Fitting a helical minibinder to a VOC domain

A surface built from beta strands and their connecting loops sets a binder a mixed chemical problem. Here, phenylalanines and aliphatic side chains, which tend to avoid water, lie near histidines and acids, which are costly to cover without a hydrogen-bond partner. The target is a VOC domain-containing protein from Bacteroidota, and the minibinder has 63 residues.

Target sequence: MSKTQTVFAPLLKIENGITDISFYKRAFNASEHFCFTNDDGSIHVAELDIDGAIFHLHEQMPGSGSCPHKLNDTTVTIGLFTENVHAVFDRAVAAGATIMNPVTDYEYGYRQGDLKDPFGHIWTIQKVI

Starting binder: SMKEELKEEARKAKPRVQKYPLVKKMIEFFIKNDLPDGSIAFLISAIESQAAKHGLNIKIEAN

The predicted pose of the binder on its target:
Amino acid sequence: MSKTQTVFAPLLKIENGITDISFYKRAFNASEHFCFTNDDGSIHVAELDIDGAIFHLHEQMPGSGSCPHKLNDTTVTIGLFTENVHAVFDRAVAAGATIMNPVTDYEYGYRQGDLKDPFGHIWTIQKVI
Amino acid sequence: SMKEELKEEARKAKPRVQKYPLVKKMIEFFIKNDLPDGSIAFLISAIESQAAKHGLNIKIEAN
């Protein structure tokens, strides 16, 4: 099968034992394409979709990368481009995100706000202005 | 089609995974649903990885 388009779908690691990822639906209106759980009901792997942009969640596993809570940091910030920066930012905070930087119009031509989601991943909600 | 070839390979693997609920759920979902190519690749990788955890060498590949 030939590929006609390159796509980018990040895989976000989360802690073992998580049973509720509804934050992404509440914050970003994400839809769940699938979610598979371990026998104890904790999430093993999921595919989520924000307006056609796919990303994945996976519980951390030895040898395949650690979640932010285990690292006490993260090495990637997820840029979410949207026309409705203030509305999405405020909705994510109401859903449980922590404000890292408030929404600001910067001189380099971007409106940006930084959030930490409940699983420790950092999101920049942004647009070009 | 490549999607149907991959589903056929998944169906061949089903008997070997019946006692592993997570692998079984993932394979059955893959067989039943029409997924975009990127979702297929990701889910197959997850199936193969979990099967390997149980000592099963499952390869879902098109010929």

Every structure here is a computed model, and every binding outcome is a prediction drawn from such models, not a measurement.

At the start, the binder's second helix lies against target F34, F36 and H44, while its third helix shares that patch and reaches target L11, V45, E47, H56 and M61. Mutations always refer to the binder. Each variant is made from, and compared with, the best design so far, called the template.

Problem: Is K25Y+K53L likely to gain or lose affinity?

Solution: It is likely to lose a great deal. In the template, binder K25 in helix 2 rests on target F36 and hydrogen-bonds to the backbone of target T37, while binder K53 in helix 3 meets target M61. The variant cannot be placed reliably, and neither mutation can be singled out. Both lysines stay.

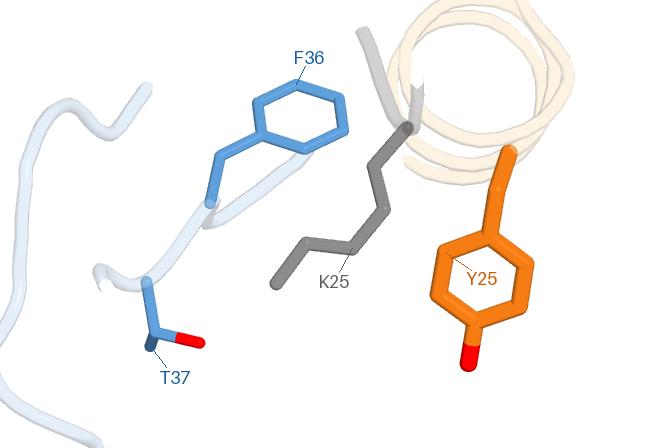
K25Y is laid onto the template's pose by target F36 and T37, with the old side chain gray, the new one orange and target residues blue. Here and below, any dashes link polar atoms that lie close in one sampled model; some don't hold up in repeat predictions, and the text doesn't count them.

Problem: If I introduce F42S+K53N, does binding go down?

Solution: Yes, it is predicted to drop, so the template stands. Binder F42 in helix 3 nestles among target L11, F34, V45 and H56. A small, polar serine probably covers this largely nonpolar patch poorly, but the pose is uncertain and binder K53 changes too.

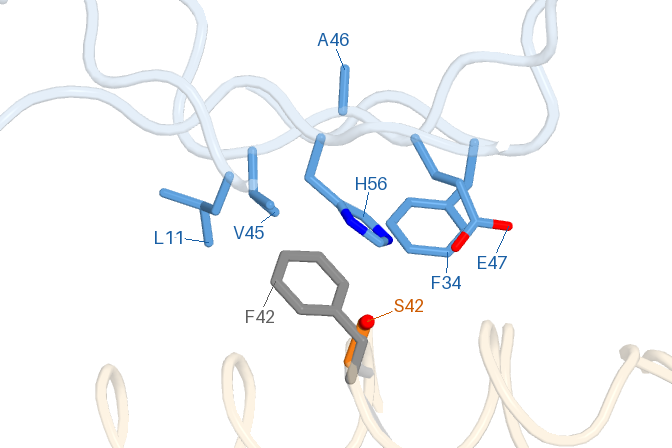
F42S is shown with target L11, F34, V45 and H56.

Problem: How does D37A+F42V compare with the template in affinity?

Solution: It matches closely in the prediction and is not adopted. Binder D37 in helix 3 only grazes target M1, and alanine makes no lasting contact. Binder V42 keeps only target H56, but contacts appear elsewhere: binder L22 with target T37, and binder M26 and the binder's A46 backbone with target H44. These may offset the lost ring.

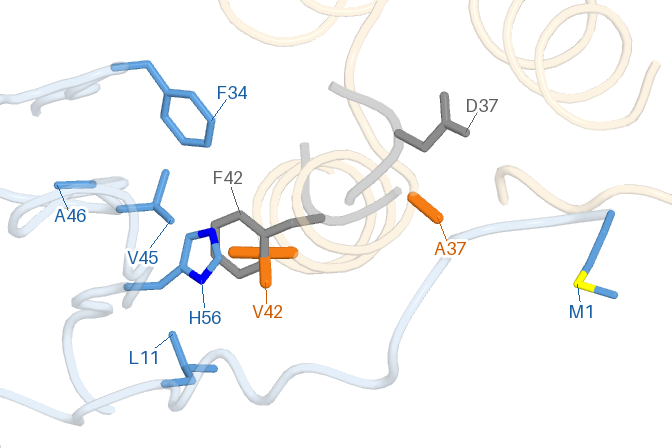
D37A+F42V is shown with target M1, L11, F34, V45 and H56.

Problem: If only variants that improve binding are worth keeping, does S39V+L43I+Q50N qualify?

Solution: It doesn't; predicted binding falls sharply, with no dependable pose. In the template's third helix, S39 hydrogen-bonds to target E47, L43 covers target F34 and F36, and Q50 hydrogen-bonds to target H44. Valine lacks the hydroxyl, isoleucine branches differently and asparagine is shorter, so any could contribute.

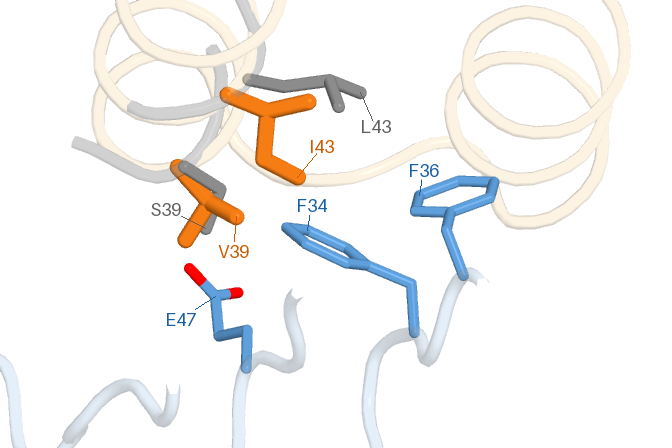
S39V and L43I are overlaid on the template's pose near target F34, F36 and E47.

Problem: What is L22D+D37L+F42Y likely to do to binding?

Solution: It likely diminishes it greatly, and the variant is dropped. Binder L22 in helix 2 touches target F36 and H44. Aspartate there might be repelled by nearby target D39, and tyrosine might crowd the patch around binder position 42. Without a trustworthy pose, both ideas remain guesses.

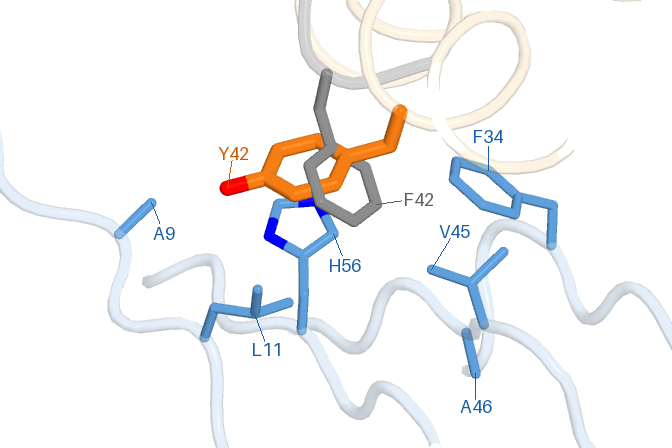
F42Y is shown among target A9, L11, F34, V45 and H56.

Problem: Should D37Y+F42G+K53G be expected to gain or lose affinity?

Solution: Expect a large loss, which leaves the template unchanged. The glycines remove the side chains that meet the target's L11 patch and M61, and they may also loosen helix 3. No clear binding mode emerges to separate these effects from that of D37Y.

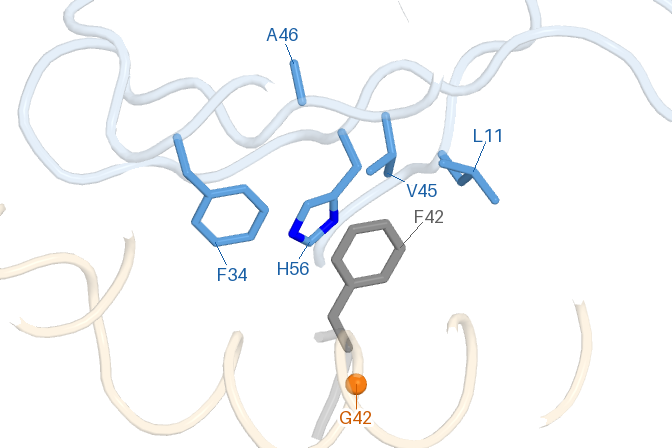
F42G is laid onto the template's pose by target L11, F34, V45 and H56.

Problem: Does binding go down if I introduce F42M+L43M?

Solution: No, it is predicted to hold steady, and the template stays. Binder M42 retains target L11, V45 and H56 but not F34, and binder M43 still covers target F34 and F36. As the pose shifts, binder L22 trades target H44 for T37, while binder M26 and the binder's A46 backbone engage that histidine. Flexible nonpolar side chains seem adequate here.

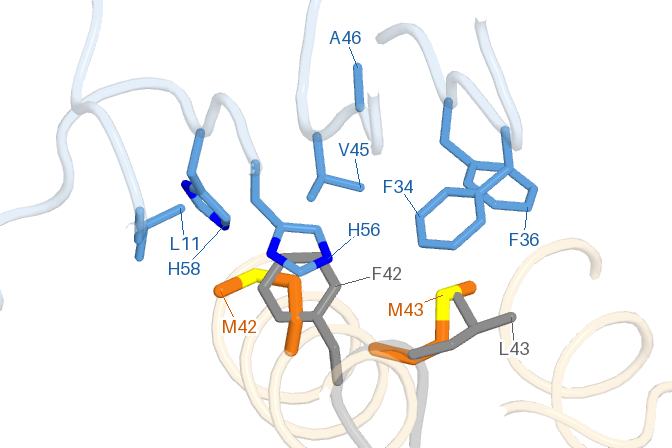
F42M+L43M is shown with target L11, F34, F36, V45 and H56.

Problem: How does the affinity of L22N+Q50R compare with the template's?

Solution: It is predicted to fall far short and is set aside. Binder L22 and Q50 both contact target H44, so its surroundings change in two places. Arginine may be too bulky there, though the model offers no firm pose to check.

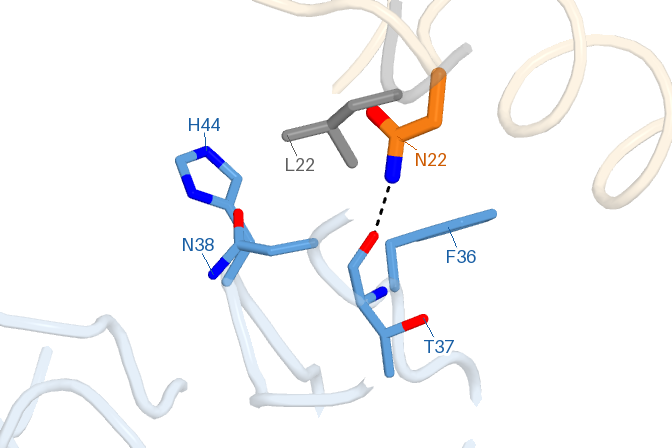
L22N is shown near target F36, T37, N38 and H44.

Problem: With room only for improvements in binding, does L22S qualify?

Solution: It qualifies; predicted binding goes up, and this becomes the template. Where leucine leans on target F36 and H44, serine touches target N38 and hydrogen-bonds to target D39. The pose shifts, bringing binder M26 against target H44 and binder F42 against target A46, while the binder's own A46 backbone hydrogen-bonds to target H44. A small hydroxyl apparently suits this polar loop and lets the helices settle differently.

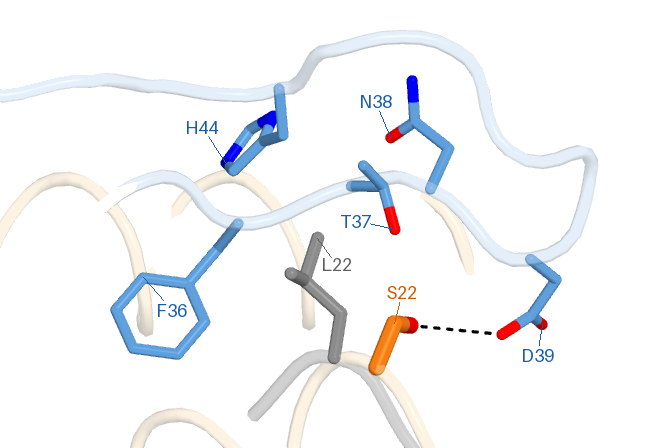
L22S is shown with target F36, N38, D39 and H44.

Problem: What is the likely effect of S22T+F29V+A46G on binding?

Solution: It likely weakens it severely, so nothing carries forward. In the template, binder S22 bonds to target D39, binder F29 in helix 2 covers target F34 and F36, and binder A46 in helix 3 touches target V45. With all three altered and no reliable pose, the cause is unresolved.

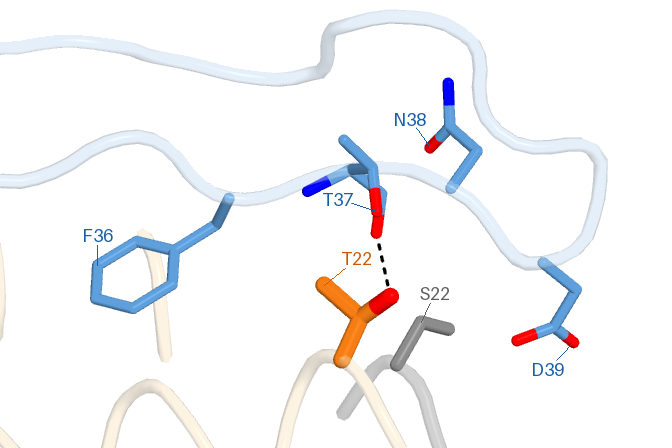
S22T is shown beside target F36, T37, N38 and D39.

Problem: Is S22K+S49Q+H54F likely to gain affinity or lose it?

Solution: It is likely to lose much of it and is discarded. Binder S22 and S49, the latter in helix 3, hydrogen-bond to target D39 and H44 respectively, while binder H54 just brushes target D39. Longer side chains may not fit where the serines do, even with lysine's favorable charge, but the variant's placement is uncertain.

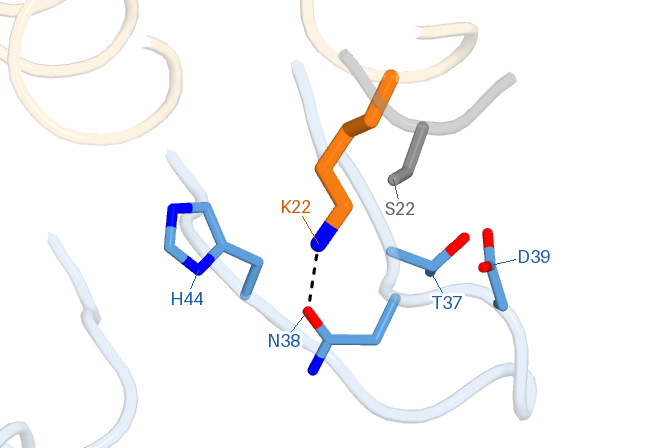
S22K is shown with target T37, N38, D39 and H44.

Problem: If I introduce S22T+A46S+A52E, does binding drop?

Solution: Yes, steeply in the prediction, and the template holds. Threonine keeps a hydroxyl but adds a branch beside target N38 and D39, and binder S46 would bring polarity toward target V45. Binder A52 has no regular target partner. No convincing pose shows which mutation matters.

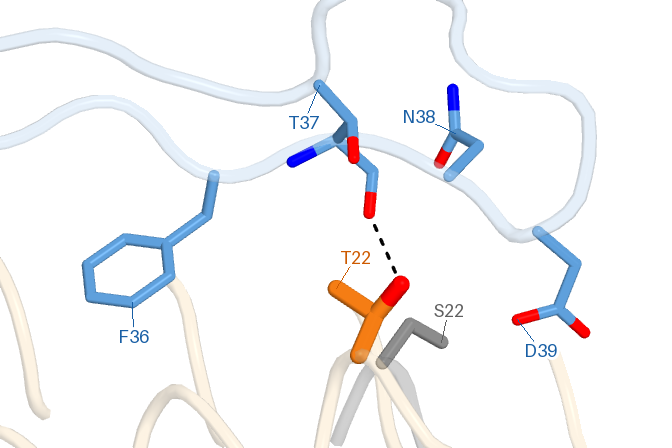
S22T is drawn with target F36, T37, N38 and D39.

Problem: How does P21H+Q50T measure up to the template in affinity?

Solution: Its predicted affinity falls far below, and it is not kept. Binder P21 in helix 2 only skims target D39, whereas binder Q50 lies against target H44 and hydrogen-bonds to it and to target N38. Short, branched threonine may reach poorly, or replacing proline may alter helix 2; the pose is too uncertain to tell.

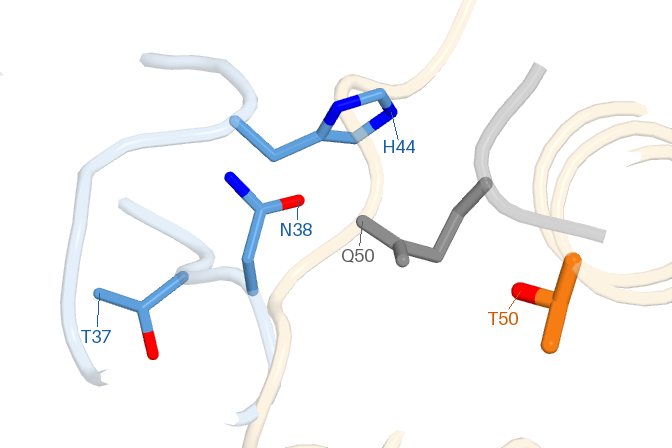
Q50T is overlaid on the template's pose near target T37, N38 and H44.

Problem: Does P15K+G38A+Q50L qualify as an improvement in binding?

Solution: It does; predicted binding rises, and all three mutations enter the template. Binder L50 gives up glutamine's hydrogen bonds but still rests on target H44, suggesting that nonpolar contact with the ring suffices. Binder position 15 in helix 1 stays off the interface, and position 38 in helix 3 still only grazes target H56. Replacing proline and glycine could steady those helices, so the credit cannot be assigned.

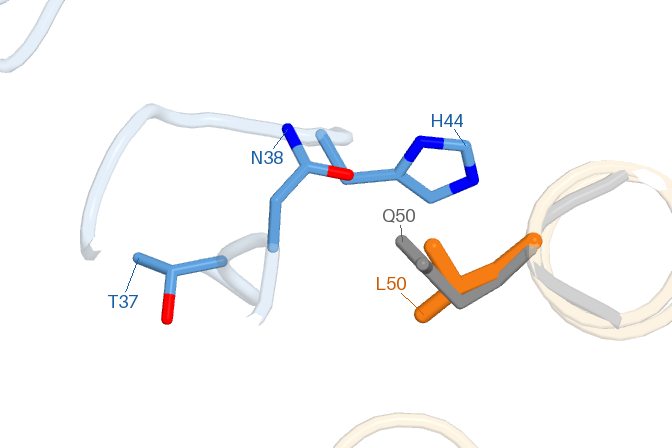
Q50L is shown with target T37, N38 and H44.

Problem: What is S45G+A46G likely to do to binding?

Solution: It likely enhances it, and the pair joins the template. Binder position 45 has no stable target contact before or after. Binder G46 loses alanine's contact with target V45 but keeps its backbone hydrogen bond to target H44, and the backbone of binder L50 now bonds to that histidine too. Less bulk may let helix 3 approach more closely, though neither mutation is tested alone.

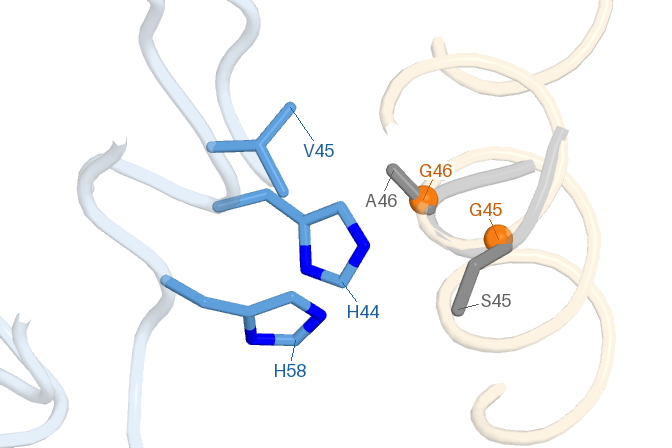
S45G+A46G is shown with target H44, V45 and H58.

Problem: Is R16K likely to gain or lose affinity?

Solution: Likely neither; affinity probably holds, and the template keeps arginine. This helix 1 position stays positively charged and makes no persistent target contact with either side chain.

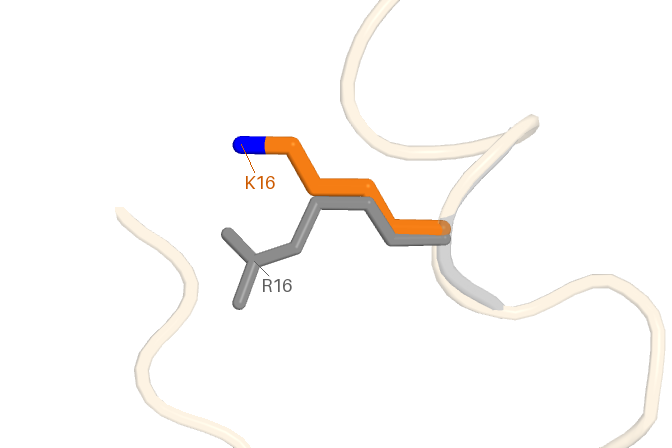
R16K is shown with no target residue near enough to draw.

Problem: If I introduce F29V, does binding go down?

Solution: Yes, it is predicted to drop sharply, so phenylalanine stays. Valine still touches target F34 and F36, but binder K25, M26 and F42 lose contact with target F36, H44 and L11 respectively. New contacts from binder L35 to target F34 and binder F42 to target E47 apparently do not compensate. The large ring may set how the whole interface sits, which could also explain the result for S22T+F29V+A46G.

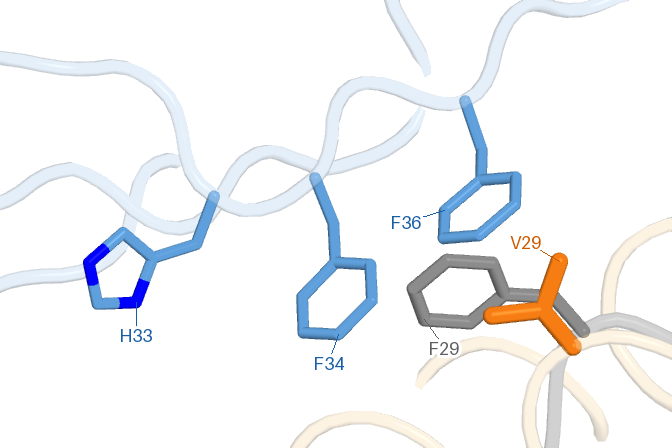
F29V is shown with target H33, F34 and F36.

The best design overall carries P15K+L22S+G38A+S45G+A46G+Q50L. It is predicted to bind far better than the start, and its interface is modelled with confidence.

Final binder: SMKEELKEEARKAKKRVQKYPSVKKMIEFFIKNDLPDASIAFLIGGIESLAAKHGLNIKIEAN

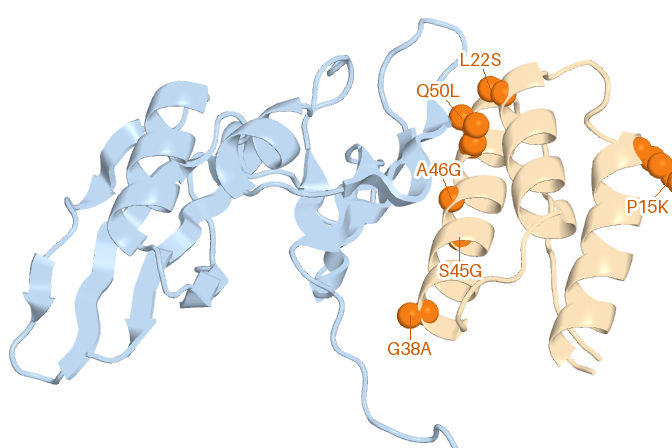
The final complex shows the target in pale blue and the binder in pale orange, with side chains that differ from the start as orange spheres.

The predictions favor a nonpolar cover over target F34 and F36, supplied by binder M26, F29, L43 and the hydrocarbon stem of K25. The evidence is clearest for keeping the large ring at binder position 29. Binder position 42, facing target L11, V45 and H56, seems more forgiving: variants carrying valine or methionine match phenylalanine, while those with serine, glycine or tyrosine fare worse, always alongside other mutations.

Around that core, the models favor small polar partners: binder S22 for target D39, binder S39 for target E47, and binder S49 for target H44 and H58. Target H44 also takes backbone hydrogen bonds from binder G46 and L50, an arrangement that appears to suit little bulk at binder positions 45 and 46 and a leucine against the histidine ring. Binder K53 completes the edge, hydrogen-bonding to target N38, forming a salt bridge with target E59 and resting on target M61.

Above all, the predictions argue against shrinking binder F29 to valine. More tentatively, since these mutations come in groups, they discourage enlarging binder S22 or S49, replacing binder K25 or K53, and putting asparagine, threonine or arginine at binder position 50.